The target is ubiquitin-conjugating enzyme E2 J1 from Myxobolidae, possibly just one domain of it. The site spans several strands, the loops around them and parts of the nearby helices, including a hydrophobic stretch near the C-terminus.

Target sequence: MSGSNNRLYGVKRLLREVKELSVPTSEYYACPLEQNIFEWHFTIRGPSQTPFENGIYHGRIIFPTDYPIKPPEIIFLTPNGRFQTNKKICLSVSSYHPEQWRPCWGVRTMLLAIIGFLPSPTEGAIGSADISDTEKVRLAQKFIFFKQ

The starting design is a helical minibinder of 81 residues: MTMEEYFLKNIKEALQEPTKEERIQSLTYILWVAMHGENKYWGKYKESGFKNQEDLEDYEIASSAKDLVKKLLKEVRKLPN

Modelled complex:
């Protein structure tokens, strides 16, 4: 029951999730880097009727070698007005709150949670900048326009 | 602005970033957006019974942008700075 056995289970789990994430959707996309199945990149589309509408946001998911026993780290690379870039985000589906993690969750669940959390209120939230909706809209307009 | 015009504008802007790291970061963003578009529009084209020419064209544009950005990333990584 060494680290190599945990790594094998992690690889098998992530290969299953690659297939799940290949199913097309306009809302998100994710797959591993070619040379490292434990590092994925993702894109998500900002939900309609929010300041994030039309935005497409890019980030990284970094899996521990004992995934899914432990949660991954989630990092945004695109400025978005809700989460700081280049920093591990604080969500129940991420390594920031390991006590709330459930191994049955996967990448698809994490992406859907992130999308749902984007428009949530940030007023008074610790570690958030006070970013206006106008600025969030401006950030969303920097990104590629996807047809409906 | 068309999807093709948008990709070309963003690629041009990415190549004009002042540092190698910023150029790679911007190109990497465009790469992942193009991969998302490629997957999405192929799926829409398939759902149309392989008949919707706009979806096929959008797929081809996203696929071409992906291939171009991959080549550009390879070249930028070779440069000093």
């Amino acid at each position: 029951m060494s680290g190599s056995n945990n790594r094998l289970y992690g690889v098998k789990r992530l290969l299953r999730e690659v297939k799940e994430l290949s199913v097309p959707t306009s809302e998100y996309y994710a797959c591993p880097l070619e040379q490292n199945i434990f590092e994925w990149h993702f894109t998500i589309r900002g939900p309609s009727q929010t300041p994030f509408e039309n935005g497409i946001y890019h980030g990284r998911i970094i899996f521990p070698t004992d995934y899914p026993i432990k949660p991954p780290e989630i990092i945004f690379l695109t400025p978005n007005g809700r989460f700081q870039t280049n920093k591990k985000i604080c969500l129940s589906v991420s390594s920031y709150h390991p006590e709330q993690w459930r191994p049955c969750w996967g990448v698809r669940t994490m992406l859907l949670a992130i999308i749902g959390f984007l428009p949530s209120p940030t007023e008074g939230a610790i570690g958030s900048a006070d970013i206006s909706d106008t600025e969030k809209v401006r950030l969303a307009q920097k990104f590629i326009f996807f047809k409906q | 602005m068309t999807m093709e015009e948008y990709f070309l504008k963003n690629i041009k802007e990415a190549l004009q970033e002042p540092t190698k790291e910023e150029r790679i970061q911007s190109l990497t963003y465009i790469l992942w957006v193009a991969m998302h578009g490629e997957n999405k529009y192929w799926g829409k084209y398939k759902e149309s019974g392989f008949k919707n020419q706009e979806d096929l064209e959008d797929y081809e544009i996203a696929s071409s942008a992906k291939d171009l950005v991959k080549k550009l990333l390879k070249e930028v990584r070779k440069l000093p700075n």

All structures and outcomes here are computed predictions, and none has been measured. Each variant makes replacements in the running best, which at first is the starting binder. Both chains begin with a Tyr29, so watch which is meant.

The first variant is Y6Q + Y29W + V33W + K44S. Binder Tyr6 and Tyr29 hydrogen-bond to the backbones of target Ile144 and Ile56, respectively, while Val33 touches target Ile56 and Phe146, and Lys44 grazes target Gln148. Given these replacements, the model would expect diminished binding. Gln6 makes only glancing contact, and the tryptophans bond to the target backbone at Leu77 and Ile144. Two bulky rings may shift the helix, though no single replacement can be blamed.

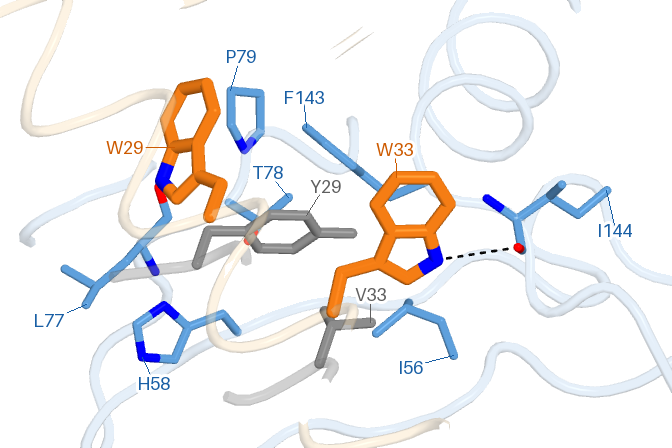
Y29W + V33W near target Ile56, Leu77 and Phe143, with old side chains gray, new ones orange and target residues blue. Only one of the repeated predictions is pictured each time, with dashes for its possible hydrogen bonds; the description keeps to bonds found in a majority of the models.

In M35K + K40Y, the outgoing Met35 rests on target Tyr29, and Lys40 on target Ser26. Once the pair is in the sequence, predicted affinity is higher, and this becomes the running best. Lys35 keeps methionine's contact, while Tyr40 covers target Thr25, Ser26 and Phe146 and bonds to the Lys147 backbone. Lysine's hydrocarbon stem can stand in for methionine, and the ring may help by spanning two target loops.

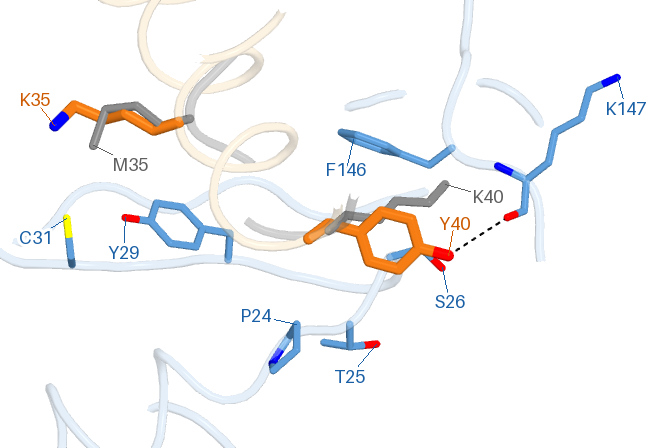
M35K + K40Y with target Thr25, Ser26, Tyr29, Phe146 and Lys147.

Y29L + K70E replaces binder Tyr29, which bonds to target Ile56 and lies against His58, and Lys70, which skims target Glu34. In this binder, the pair is predicted to reduce binding, and it is dropped. Leu29 touches target His58 and Phe143, but its side chain cannot hydrogen-bond, a plausible cost. Glu70 has no lasting contact.

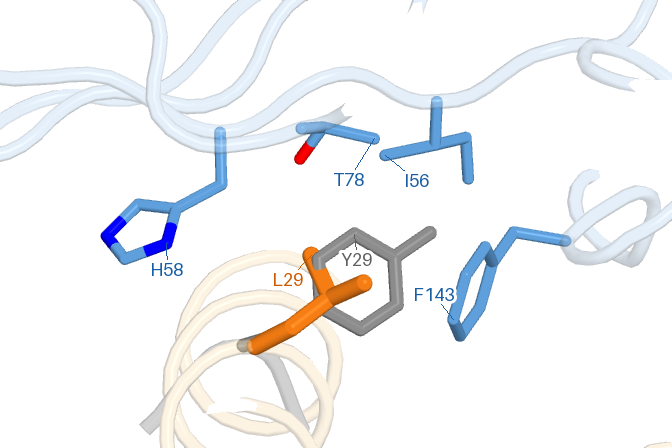
Y29L among target Ile56, His58, Thr78 and Phe143.

Y6E + Y29D exchanges binder Tyr6, now against target Phe143, and binder Tyr29, against target Ile56 and His58. Given both, the model would expect greatly diminished binding. It can no longer place the binder reliably, so there are no new contacts to interpret. Burying carboxylates on a largely hydrophobic surface is probably costly.

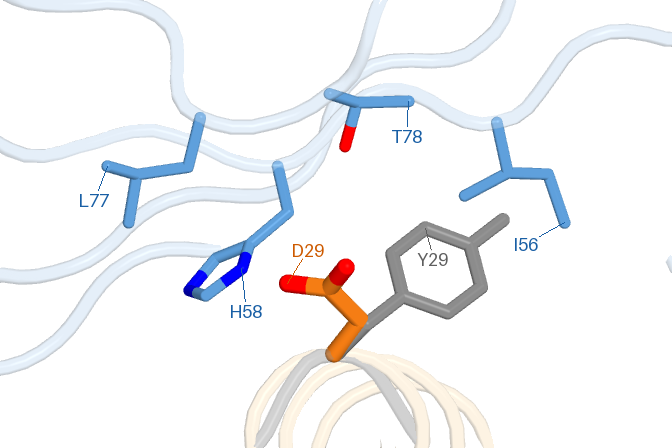
Y29D overlaid on the earlier design's pose, beside target Ile56, His58, Leu77 and Thr78.

Next is Y6L + H36S. Binder Tyr6 touches target Phe143, while His36 hydrogen-bonds to target Thr43 and the backbones of Thr25 and Tyr28, nestling against Tyr28, Tyr29 and Phe146. With these in the sequence, affinity is expected to be lower. Leu6 meets target Phe145, and Ser36 retains only target Tyr29. Serine is likely too short to reach histidine's polar partners.

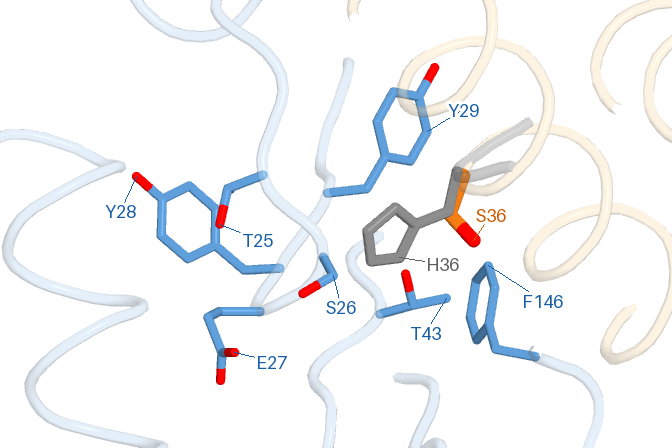
H36S with target Thr25, Tyr28, Tyr29 and Thr43.

E47Y changes a glutamate on binder helix 2 that just brushes target Pro24. In this binder, it does not appreciably alter modelled binding, and it is not kept. Tyr47 does settle against Pro24, but such a peripheral contact apparently adds little.

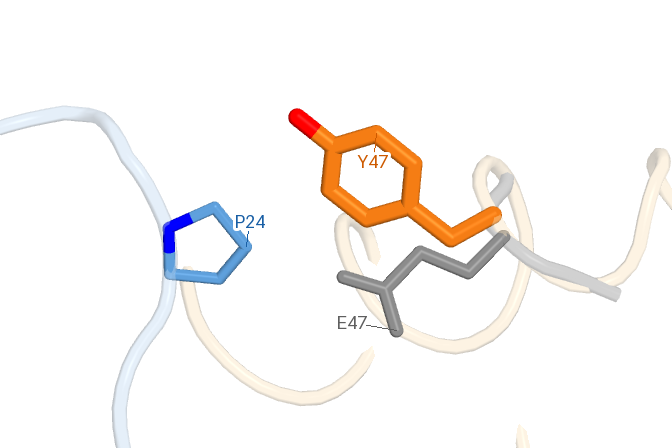
E47Y beside target Pro24.

K35Y + H36F replaces binder Lys35, lying on target Tyr29, and His36, bonded to target Thr25, Tyr28 and Thr43. Given this pair, the model would expect weaker binding. Tyr35 keeps the same partner, and Phe36 spreads over target Ser26 through Tyr29, Thr43 and Ile56, without the hydrogen bonds. Serine and phenylalanine both forfeit those bonds, which suggests that they matter, although neither replacement is tested alone.

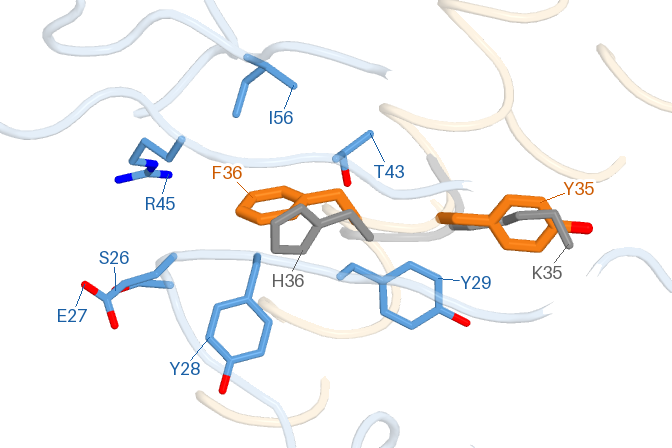
K35Y + H36F with target Ser26, Tyr28, Tyr29, Thr43 and Ile56.

In Y6R + N39Q, binder Tyr6 starts against target Phe143, and Asn39 against target Tyr29. Once both are in the sequence, computed affinity is higher, and they are carried forward. Arg6 bonds to the target Ile144 backbone and lies along Ile144 and Phe145. Gln39 bonds to the backbones of target Leu21 and Ser22 and also touches Pro24 and Tyr29. Long side chains tipped with hydrogen-bond donors may suit the exposed backbone at both edges of the site.

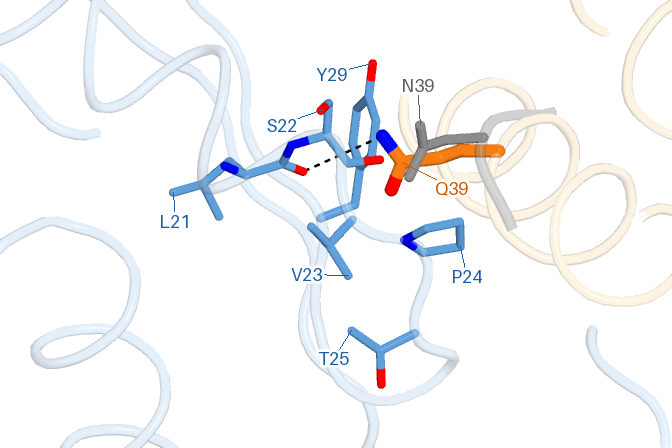
N39Q with target Leu21, Ser22, Pro24 and Tyr29.

Y40W + E54D alters binder Tyr40, now resting on target Thr25 and Ser26, and Glu54, salt-bridged to target Lys147. In this binder, the pair leaves predicted binding about the same, so the running best stands. Trp40 extends to target Pro24, while the shorter Asp54 loses the salt bridge. The effects may cancel, or both may be small.

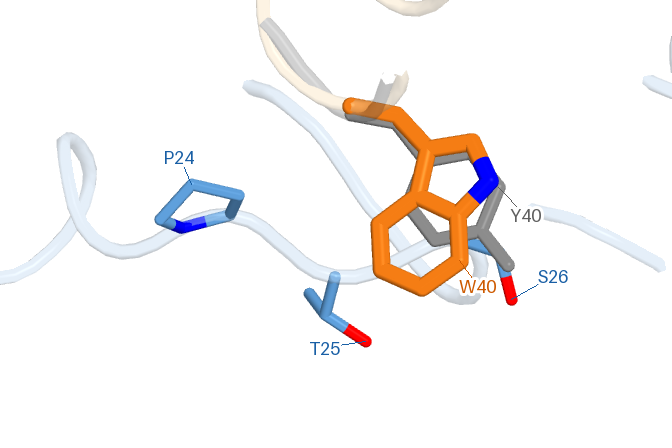
Y40W beside target Pro24, Thr25 and Ser26.

Y29R replaces the binder tyrosine that bonds to the target Ile56 backbone and now contacts His58, Phe143 and Phe145. Given Y29R, the model would expect improved binding, making this the running best. Arg29 lies against target His58, Thr78 and Phe143. Here the gain belongs to one replacement, and the bond to Ile56 proves dispensable. A flexible stem with a polar, positive tip may fit this partly aromatic, partly polar patch better than a ring does.

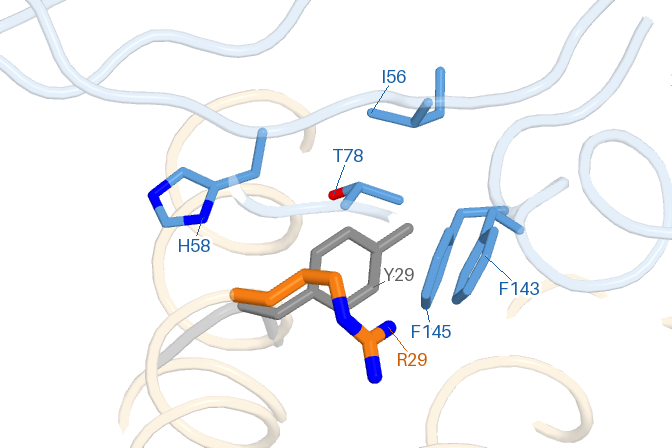
Y29R among target Ile56, His58, Thr78, Phe143 and Phe145.

A62N + L79E changes binder Ala62 in helix 3 and Leu79 in a loop, neither in sustained contact with the target. With these in the sequence, predicted affinity is much lower. The new residues also stay clear of the target, though binder Met3 and Val33 lose touch with target Phe146. Direct contacts do not explain the drop; a disturbance of the binder's own fold is one possibility.

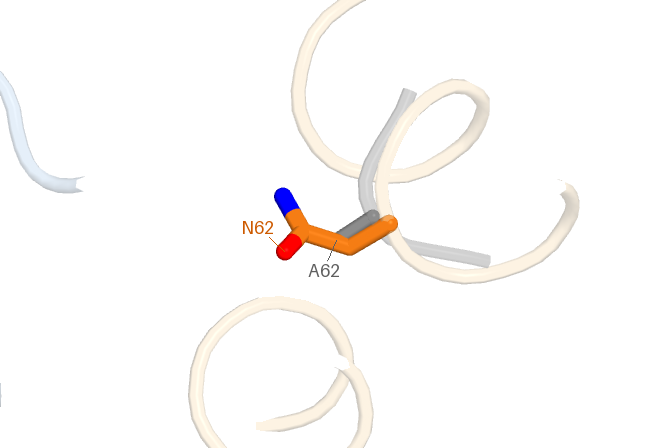
A62N, with no target residue near enough to be drawn.

In N10V + E13H + Q39A + D58Q, binder Asn10 starts on target Phe145, and Glu13 has no regular partner. Binder Gln39 bonds to the target Leu21 backbone, and Asp58 pairs with target Lys147. In this binder, the set is predicted to reduce binding sharply. Val10 meets target Phe143, Ala39 keeps only target Tyr29, and His13 and Gln58 hold nothing steadily. Losing a hydrogen bond and a salt bridge together is a likely cause.

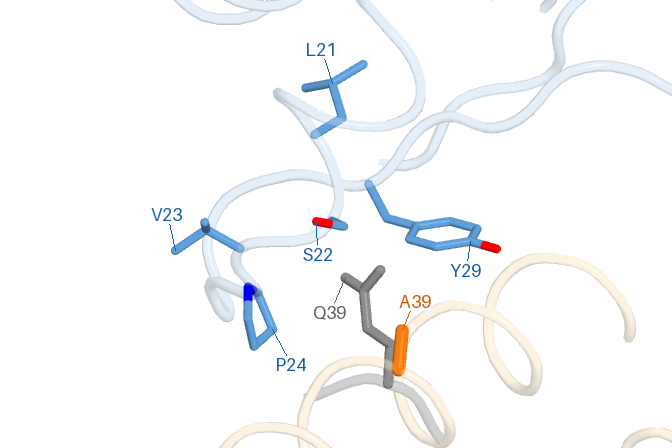
Q39A with target Leu21, Ser22, Pro24 and Tyr29.

R6M + V33Y replaces binder Arg6, bonded to the target Ile144 backbone, and Val33, tucked among target Ile56, Phe145 and Phe146. Given these, the model would expect far weaker binding. Met6 touches Ile144 without the bond. Tyr33 gains hydrogen bonds to target Ile56 and Thr78 but leaves Phe145 and Phe146, with which binder Asn10 and Met3 also lose contact. The new bonds apparently cannot make up for a looser hold on this hydrophobic stretch.

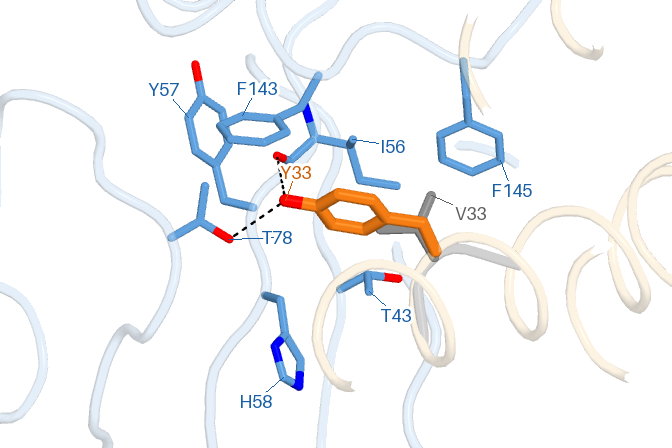
V33Y among target Thr43, Ile56, His58, Thr78 and Phe143.

M3L + F7A + Q39G + E54D involves all three binder helices. Met3 touches target Phe146, Phe7 touches target Phe145, Gln39 bonds to target Leu21, and Glu54 now only grazes target Lys147. Once these are in the sequence, affinity is expected to be far lower. Leu3 and Gly39 make only faint contact, and Ala7 and Asp54 none that persists. Lost hydrophobic cover probably contributes, and glycine may also destabilize helix 2.

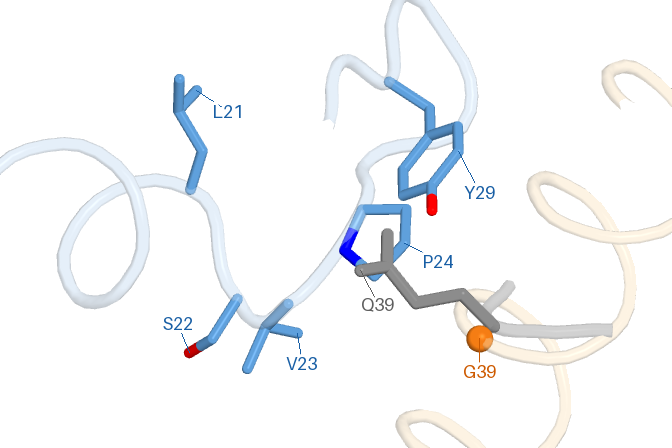
Q39G with target Leu21, Ser22, Pro24 and Tyr29.

In N10K + W32Y + Y40L + L79E, binder Asn10 starts on target Phe145, and Trp32 on target Tyr29, Cys31, His41 and His58. Binder Tyr40 covers target Thr25 and Ser26, while Leu79 is outside the interface. In this binder, the set boosts predicted binding and joins the running best. Lys10 bonds to the target Lys142 backbone and lies across Phe143 and Phe145. Tyr32 gives up target Tyr29 and a hydrogen bond to His41, Leu40 keeps tyrosine's partners, and binder Arg29 gains a bond to target Thr78. Lysine's reach is a plausible contributor, but nothing isolates it. Glu79, still without a target partner, is tolerated here, which casts suspicion on A62N in their earlier pairing.

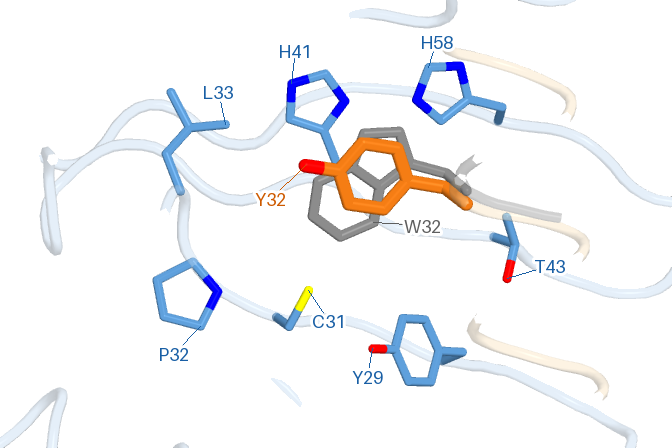
W32Y with target Tyr29, Cys31, His41 and His58.

R29F + V33A replaces binder Arg29, against target His58, Thr78 and Phe143, and Val33, against target Ile56, Phe145 and Phe146. Given the pair, the model would expect severely diminished binding. No trustworthy arrangement of the complex emerges. Removing a polar tip while shrinking its hydrophobic neighbor may undermine the middle of the interface.

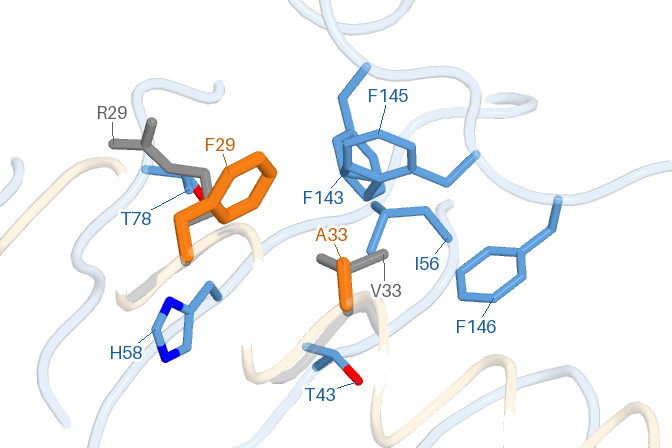
R29F + V33A with target Ile56, His58, Thr78, Phe145 and Phe146.

R29H + V33L + K35D + Q39F changes those same two residues, along with binder Lys35, on target Tyr29, and Gln39, on target Ser22, Pro24 and Tyr29. With these in the sequence, computed affinity is much lower. His29 and Phe39 keep their predecessors' partners, and Asp35 adds a hydrogen bond to target Tyr29, but binder Leu33 and Met3 lose target Phe146. Such modest contact changes do not readily explain so large a drop.

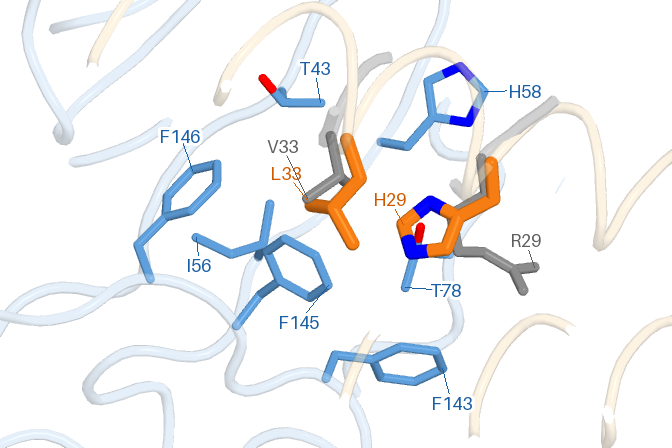
R29H + V33L with target Ile56, His58, Thr78, Phe145 and Phe146.

The overall best carries Y6R + N10K + Y29R + W32Y + M35K + N39Q + K40L + L79E. It is predicted to bind far better than the start, with a confidently modelled interface.

Its sequence is: MTMEERFLKKIKEALQEPTKEERIQSLTRILYVAKHGEQLYWGKYKESGFKNQEDLEDYEIASSAKDLVKKLLKEVRKEPN

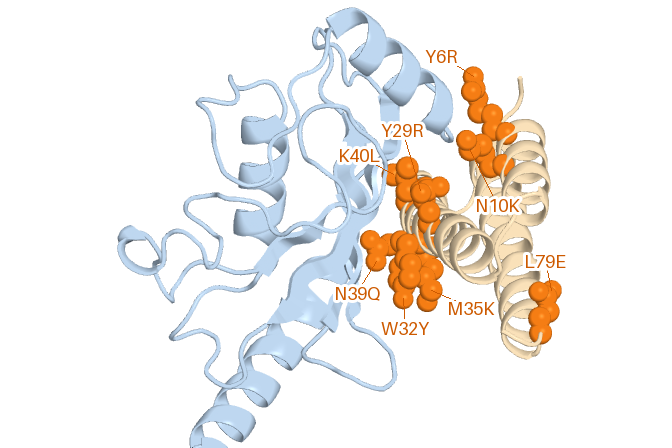
The whole final complex, with the target pale blue, the binder pale orange and side chains that differ from the start as orange spheres.

The predictions favor an interface centered on binder helix 2. Arginine at 29, facing target His58, Thr78 and Phe143, is the only gain traced to a single replacement, so the other preferences are less certain. They are a compact valine at 33 against target Ile56, Phe145 and Phe146, a hydrogen-bonding histidine at 36, and glutamine at 39 reaching toward target Ser22 and Pro24. An aromatic ring at binder position 32 covers target Cys31, His41 and His58, lysine serves at 35, and 40 accepts tyrosine, tryptophan or leucine.

On the flanks, the predictions favor binder Met3 and Phe7 against target Phe146 and Phe145, long basic side chains at binder positions 6 and 10, and Asp58 paired with target Lys147. They disfavor variants with acids at binder positions 6 and 29, a larger or smaller residue at 33, no histidine at 36, or a trimmed side chain at 39. They also suggest leaving binder Ala62 alone, even though it lies outside the interface.